A loop tryptophan, set between a pair of prolines and an aspartate, marked the binding site on the target, a Methanococcoides copper binding protein of the plastocyanin/azurin family.

Target sequence: MAGCIGDNGDEVPVDNETPVDVPDENISEDDDVPVDENGDVIEPQTYMIRLGRLDRYAAIPNYLEINRGDTIIWRNEMKERKLLFEVISEDNLWEEERIAPGMQFNYTFTEQGAYNFTVPPWDAMNHTVIVK

Starting design, a 72-residue minibinder: SRYRLMLMALFKRYFEQVEENPENAERILRELKREAAKIPLSPKDQERFEMWVDDAREVAKELLEEMRAAAQ

A model of the two together, with the target as the first chain:
Amino acid sequence: MAGCIGDNGDEVPVDNETPVDVPDENISEDDDVPVDENGDVIEPQTYMIRLGRLDRYAAIPNYLEINRGDTIIWRNEMKERKLLFEVISEDNLWEEERIAPGMQFNYTFTEQGAYNFTVPPWDAMNHTVIVK
Amino acid sequence: SRYRLMLMALFKRYFEQVEENPENAERILRELKREAAKIPLSPKDQERFEMWVDDAREVAKELLEEMRAAAQ
């Protein structure tokens, strides 16, 4: 059994659809472990949605496809303006999440589906996550 | 809701004015609040609106500080 290697929490910054590195979850022993079309174990990944990058009122990326078990981090990247962003799940995944500048919120998706999010009043922050 | 969408459009229009004329922010925001009062808002959307107004006021203060520093 391969042990998990301690990760480097200061790894490369997350961009668009590129997953961030996480410690490997090894060895499937359960029927519920997600696998790809070749039968290989799909390790949980973490993605970032950047809100207010370069002080723009937009979400980047605004469309993302992930697998069940994956995590998304929403980060408020406003630097010159102290704007709070409330990320509303149009699918009622949570009741209320407000993200102050420089702060973040994460959520792990366990159910397949299409999920829509808004950040009023900013239309350009609307985004969609597909969970396969 | 459609009322939240009306509020969002109203806020964005006045926020642009605040960014263009931060020295007039309190007058602009007072006018915004007067117009927003005409929209029947849920308590939650009223809370959101107040948060947006507070943010706009802070932005105006930051812009004015930048303008004063640039004038030195």

All structures and binding effects were computed rather than measured, and may be mistaken.

In the starting complex, binder helix 1 lay against target P120, P121, W122, D123 and Y57. Binder helix 3 followed the target loop from E80 to L84 and reached the charged strand residues E86, E96 and R98. Each candidate was made from, and compared with, the best design so far, termed the baseline.

## Candidate 1: E47D

Predicted binding by the E47D variant far surpassed that of the baseline. In helix 3, both acids formed a salt bridge with target R98 while lying near the like-charged target E96. The shorter aspartate may have balanced attraction and repulsion better, although the unchanged contacts did not explain the gain. E47D was carried forward.

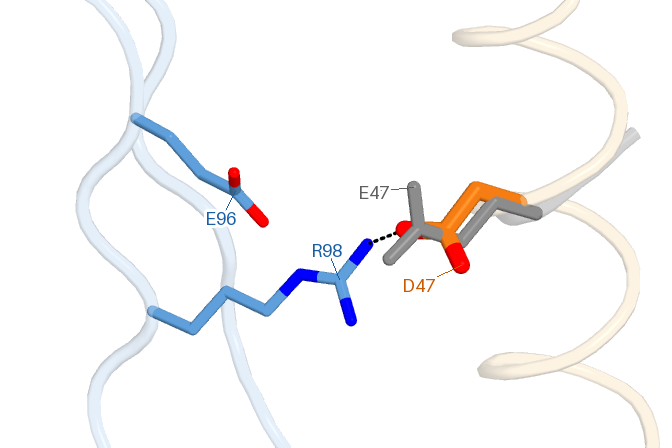
Binder edit E47D, with the old side chain in gray, the new one in orange, and target E96 and R98 in blue. Dashes in these pictures mark polar contacts in a single prediction; the text follows the consensus of the predictions, so the two can differ.

## Candidate 2: D55Q

Per the model, D55Q probably lowered affinity sharply. The helix 3 aspartate had rested on target L83 and hydrogen-bonded to the backbone of target L84. Glutamine kept only the packing, and binder W52 also lost its hydrogen bond to the target P120 backbone. The longer, neutral side chain may have fitted the loop less well. The baseline was retained.

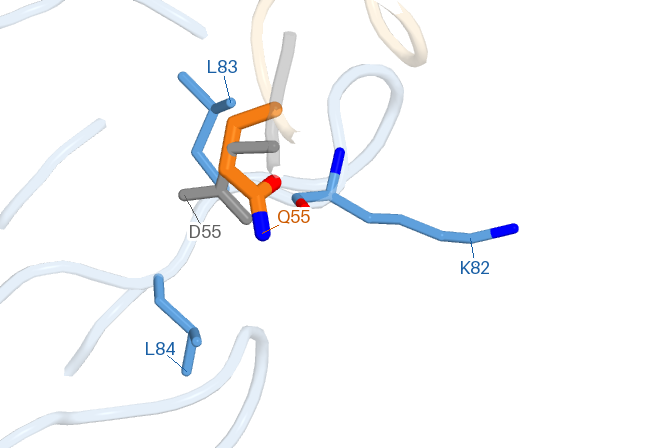
Binder edit D55Q beside target K82, L83 and L84.

## Candidate 3: K12N and D47E

K12N and D47E were assessed together, and the predicted verdict was a large loss. K12 in helix 1 had leaned on target P121 and paired with target D123, but the variant could not be placed reliably. Because D47E reversed the earlier gain, it may have accounted for the loss, leaving the effect of K12N unknown. Neither edit was kept.

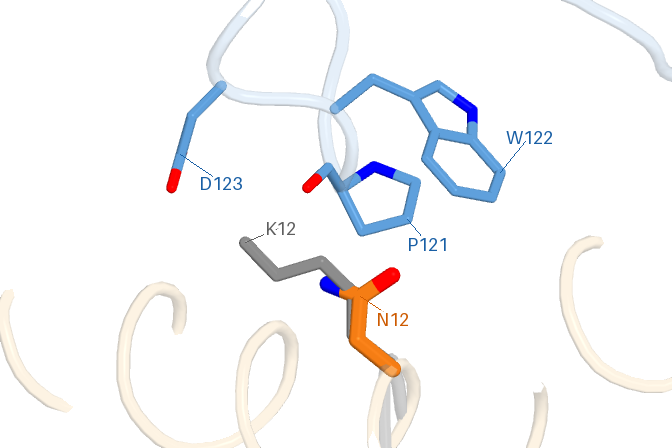
Binder edit K12N, laid onto the earlier design's pose, with target P121, W122 and D123.

## Candidate 4: M8S and K12I

Modelled binding by the variant with M8S and K12I resembled that of the baseline. In helix 1, M8 had covered target P120 and P121, whereas serine reached only P121. I12 gave up the salt bridge to target D123 but packed against target W122 as well as P121, and binder R4 gained a bridge to target E90. These changes may have offset one another, and the baseline stood.

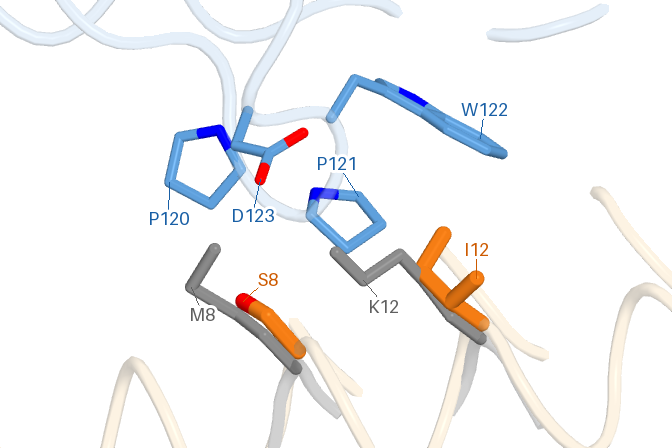
Binder edits K12I and M8S with target P120, P121, W122 and D123.

## Candidate 5: R4K and E19R

According to the model, R4K with E19R probably weakened binding greatly. In helix 1, R4 had only grazed target I88 and E90, while E19 had hydrogen-bonded to target Y57. No dependable complex emerged. Arginine at position 19 might have been repelled by nearby target R81, but the edits were not separated. Both were dropped.

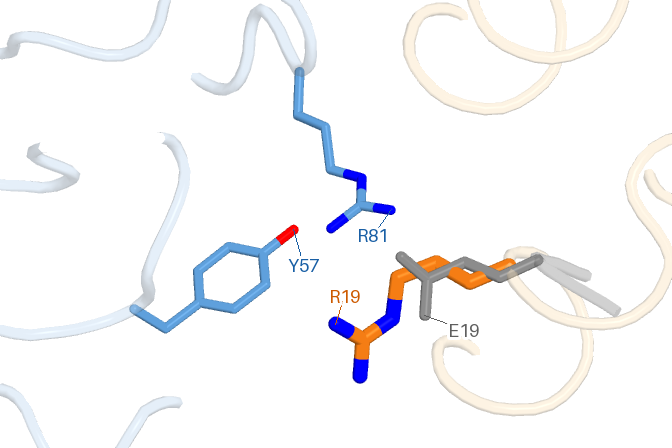
Binder edit E19R near target Y57 and R81.

## Candidate 6: F15E and L63V

For F15E with L63V, the computed verdict was a large loss. F15 in helix 1 had packed against target Y57 and W122, and L63 in helix 3 against target R81. The variant's position was uncertain. Placing a charge among aromatic rings was plausibly costly, though shortening the leucine could also have contributed. The baseline was unchanged.

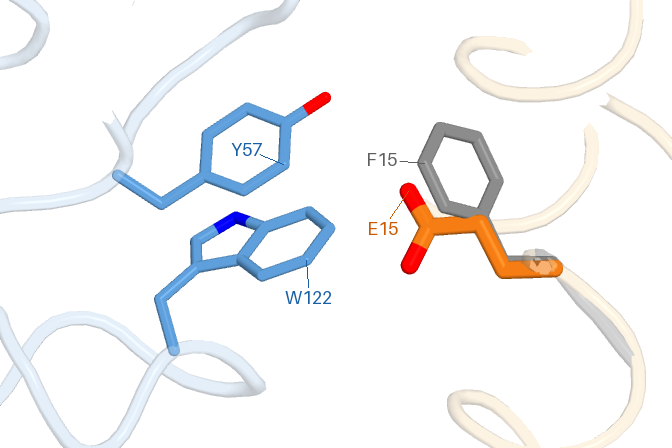
Binder edit F15E, superimposed on the earlier design's pose, with target Y57 and W122.

## Candidate 7: R48A

Predicted binding by the R48A variant fell far behind that of the baseline. The helix 3 arginine had both packed against target E86 and formed a salt bridge with it. Alanine offered neither the reach nor the charge, which may explain why no convincing binding arrangement was found. R48 was retained.

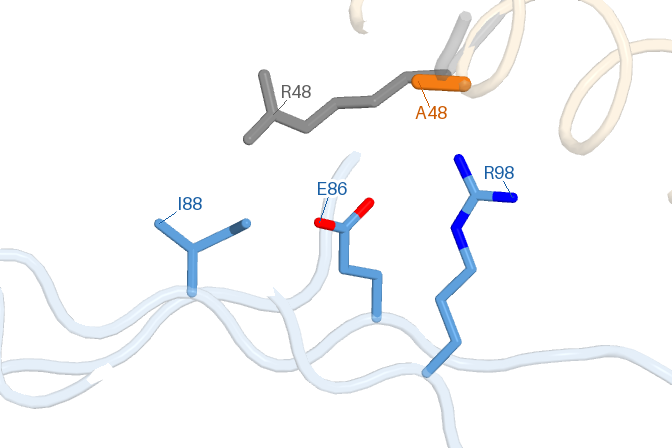
Binder edit R48A with target E86, I88 and R98.

## Candidate 8: M8S and E58N

Per the model, M8S with E58N probably raised affinity. S8 again touched target P121 without reaching P120, and position 58 in helix 3 made no lasting target contact before or after. Elsewhere, binder E19 gained a salt bridge to target R81, while binder R48 stopped packing against target E86 but kept its bridge. M8S had been neutral alongside K12I, yet neither current edit was tested alone, so the gain belonged to the pair. Both joined E47D in the baseline.

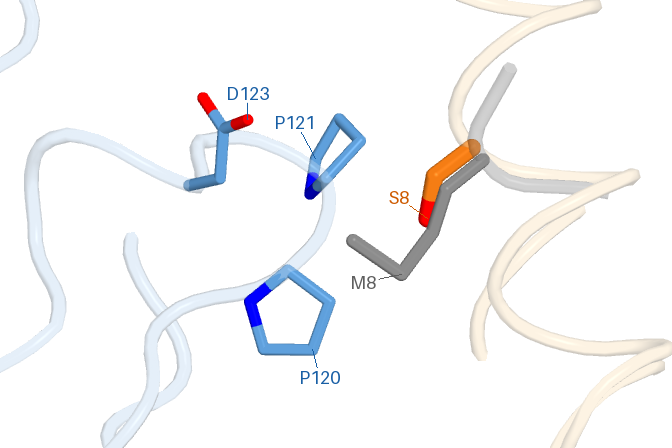
Binder edit M8S beside target P120, P121 and D123.

## Candidate 9: D55Q

D55Q was assessed on the updated baseline, and the predicted verdict was a loss. This time glutamine kept the backbone hydrogen bond to target L84 and packed on both L83 and L84, but the bridge from binder E19 to target R81 disappeared. A broken bond to L84 thus could not explain both results; accommodating the longer side chain may have disturbed contacts elsewhere. D55 stayed.

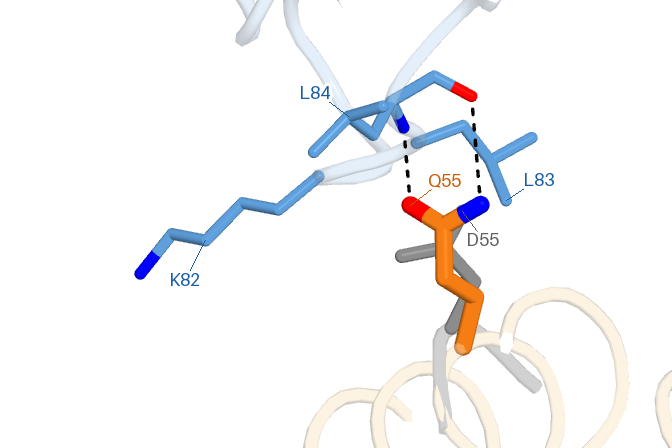
Binder edit D55Q with target loop residues K82, L83 and L84.

## Candidate 10: F15Y

Computed binding by the F15Y variant trailed that of the baseline by a wide margin. In this baseline, F15 sat against target L83 and W122, whereas the tyrosine variant had no reliable placement. Since tyrosine adds only a hydroxyl, this nonpolar spot may have lacked either room or a hydrogen-bond partner for it. The edit was discarded.

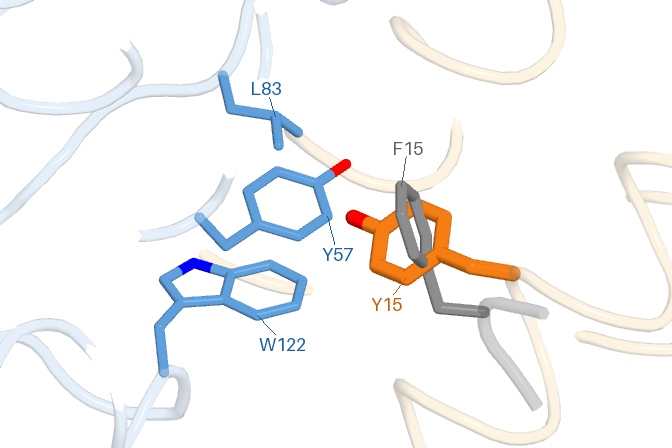
Binder edit F15Y, laid onto the earlier design's pose, with target Y57, L83 and W122.

## Candidate 11: F15Y and D55Q

The model indicated that F15Y with D55Q probably reduced affinity severely. Y15 touched target W122 but no longer L83, while Q55 packed on target L83 and L84 and kept the backbone hydrogen bond. Binder K12 lost contact with target P121, and binder R48 gained packing on target E86 and I88. The added contacts apparently did not compensate for edits that had each been unfavorable alone. Neither was adopted.

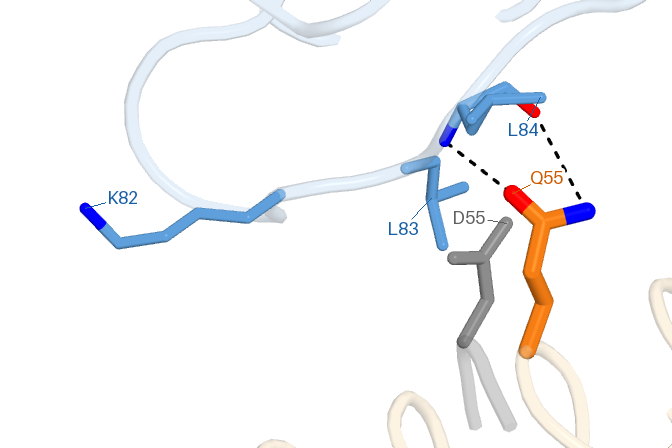
The binder's D55Q edit next to target K82, L83 and L84.

## Candidate 12: A9K

For A9K, the predicted verdict was neutral. Neither alanine nor lysine at this helix 1 position made sustained contact with the target, which probably explains why added length and charge mattered so little. The baseline kept A9.

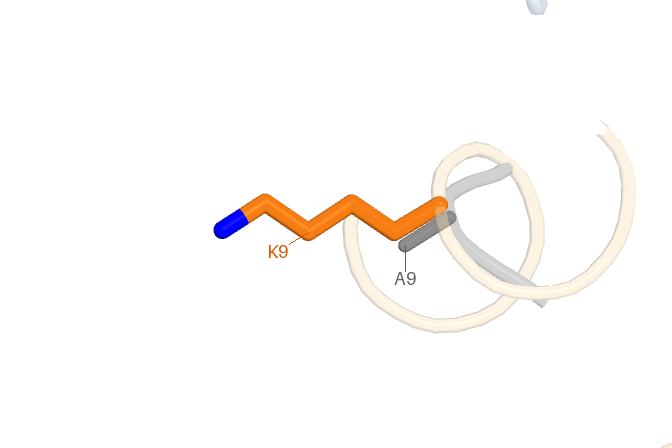
Binder edit A9K, with no target residue close enough to be drawn.

## Candidate 13: R48P

Expected binding by the R48P variant lay far below that of the baseline. R48 had bridged to target E86 and, in this baseline, rested against target P120. The variant gave no trustworthy complex. Proline removed the positive charge and may also have distorted helix 3, since it cannot donate a backbone hydrogen bond. It was not kept.

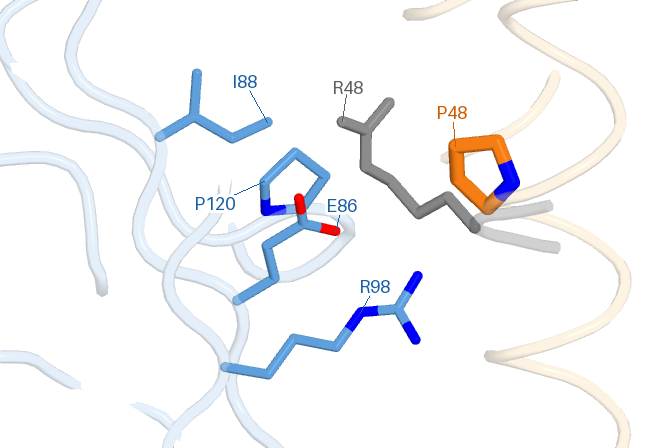
Binder edit R48P with target E86, I88, R98 and P120.

## Candidate 14: R48E

Per the model, R48E probably lowered affinity steeply. The variant's contacts could not be established, but an acid in place of the partner of target E86 would likely be repelled. Alanine, proline and glutamate had all fared poorly here, suggesting a shared cause in the loss of arginine's long, positive side chain. R48 remained.

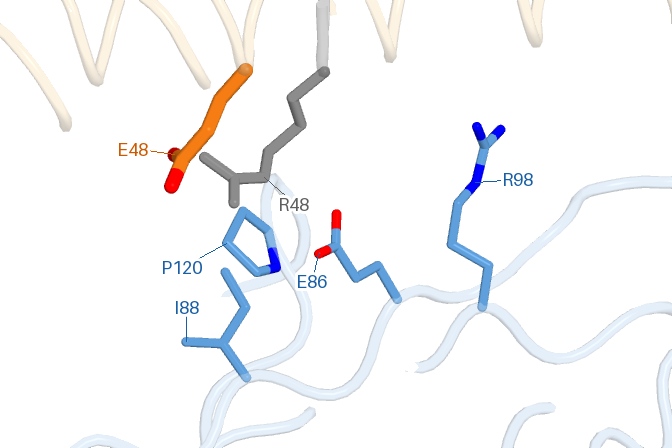
Binder edit R48E near target E86, I88, R98 and P120.

## Candidate 15: E62R

E62R was assessed, and the computed verdict was a large loss. E62 in helix 3 had packed against target K82 and formed a salt bridge with it. Arginine kept the packing and hydrogen-bonded to the backbone of target E80 and R81, but the bridge was gone, as was the contact of binder L63 with target R81. The new bonds apparently could not replace a complementary charge beside this lysine. E62 was retained.

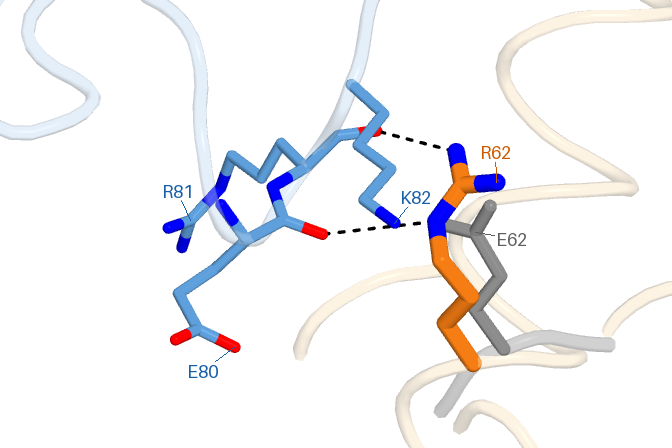
Binder edit E62R beside target E80, R81 and K82.

## Candidate 16: F15Y and E62Q

Predicted binding by the variant with F15Y and E62Q fell well short of the baseline's, a large loss. Its placement was unresolved. Neutral glutamine could not preserve the salt bridge to target K82, but F15Y alone had already been very costly, so the share due to E62Q was unknown. Both edits were set aside.

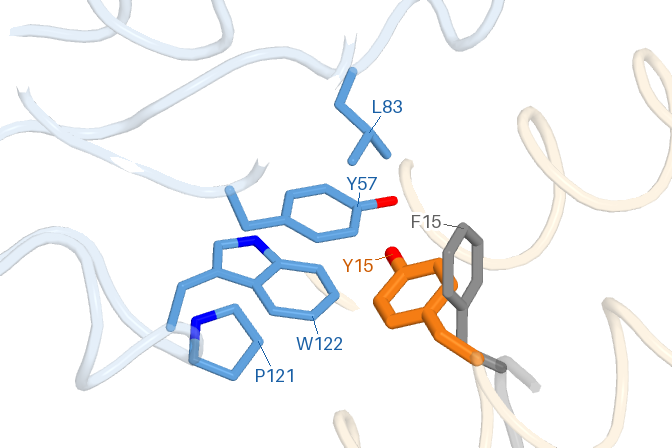
Binder edit F15Y with target Y57, L83, P121 and W122.

## Candidate 17: F15Y and E19Q

By the model's estimate, F15Y with E19Q probably weakened binding greatly. E19Q removed the charge that had paired with target R81, and F15Y altered the ring lying against target L83 and W122. No credible complex was obtained, and the tyrosine could have sufficed to cause the loss. The baseline stood.

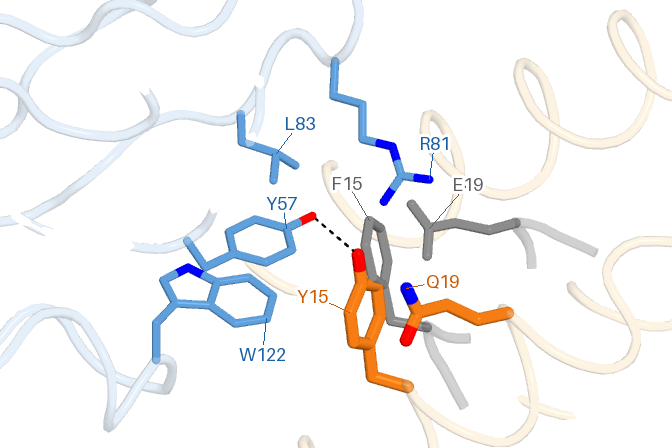
Binder edits F15Y and E19Q with target Y57, R81, L83 and W122.

## Candidate 18: F11I and E62D

For F11I with E62D, the predicted verdict was a large loss. F11 in helix 1 had spanned target P121 and W122, whereas isoleucine reached only P121. D62 merely brushed target E80 and K82, without the salt bridge. Binder K12 and L63 also lost their packing on target P121 and R81, respectively. Both replacements may have been too short, though their effects were not separated. Neither was kept.

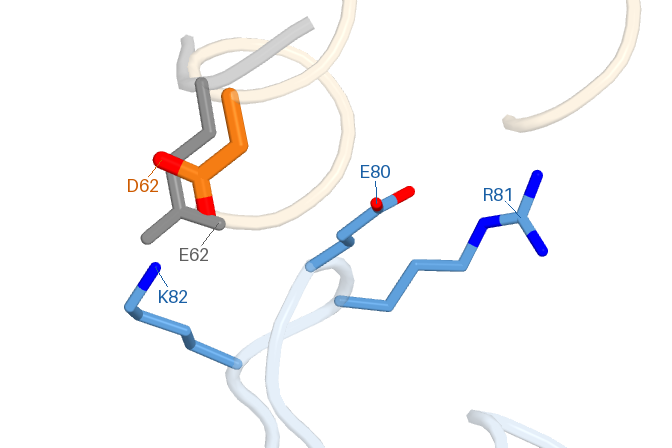
Binder edit E62D near target E80, R81 and K82.

## Final design

The best design overall was candidate 8, which carried M8S, E47D and E58N. It was predicted to bind far better than the starting design, and its interface was modelled with confidence.

Final sequence: SRYRLMLSALFKRYFEQVEENPENAERILRELKREAAKIPLSPKDQDRFEMWVDDARNVAKELLEEMRAAAQ

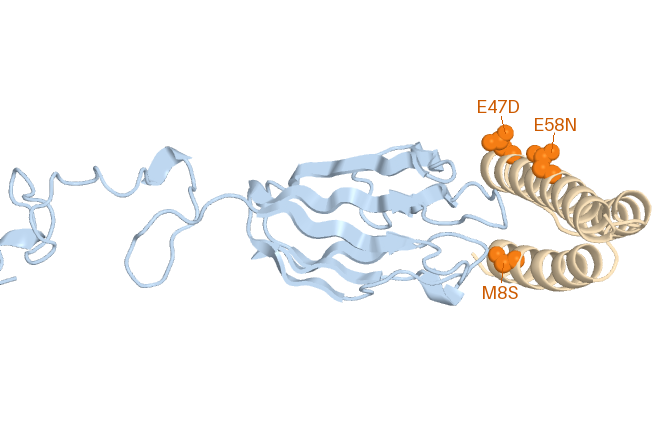
The whole final complex, with the target in pale blue, the binder in pale orange, and the side chains changed by M8S, E47D and E58N as orange spheres.

## What the predictions favored

The predictions favored a nonpolar center on the target's loops. Binder F11 and F15 met target W122, with F11 also on P121 and F15 on L83, where phenylalanine was much preferred to tyrosine. Binder W52 covered the target prolines, and M51 and V59 lay on target L84 and L83, although these binder positions were never varied. At binder position 55, a short aspartate suited the target L84 backbone better than glutamine.

Around that center, the predictions favored complementary charges: aspartate at binder position 47 for target R98, arginine at 48 for target E86, and glutamate at 62 for target K82. Binder E19 also paired with target R81, but was only edited in combination. Binder S8 and N58 were supported only as a pair, while position 9 tolerated lysine and position 12 tolerated isoleucine alongside M8S.

The binder changes to avoid, on this computed evidence, were adding polarity at 15, removing the arginine at 48, reversing the charge at 62, and lengthening the side chains at 47 or 55. Shortening F11 and E62 together was likewise disfavored.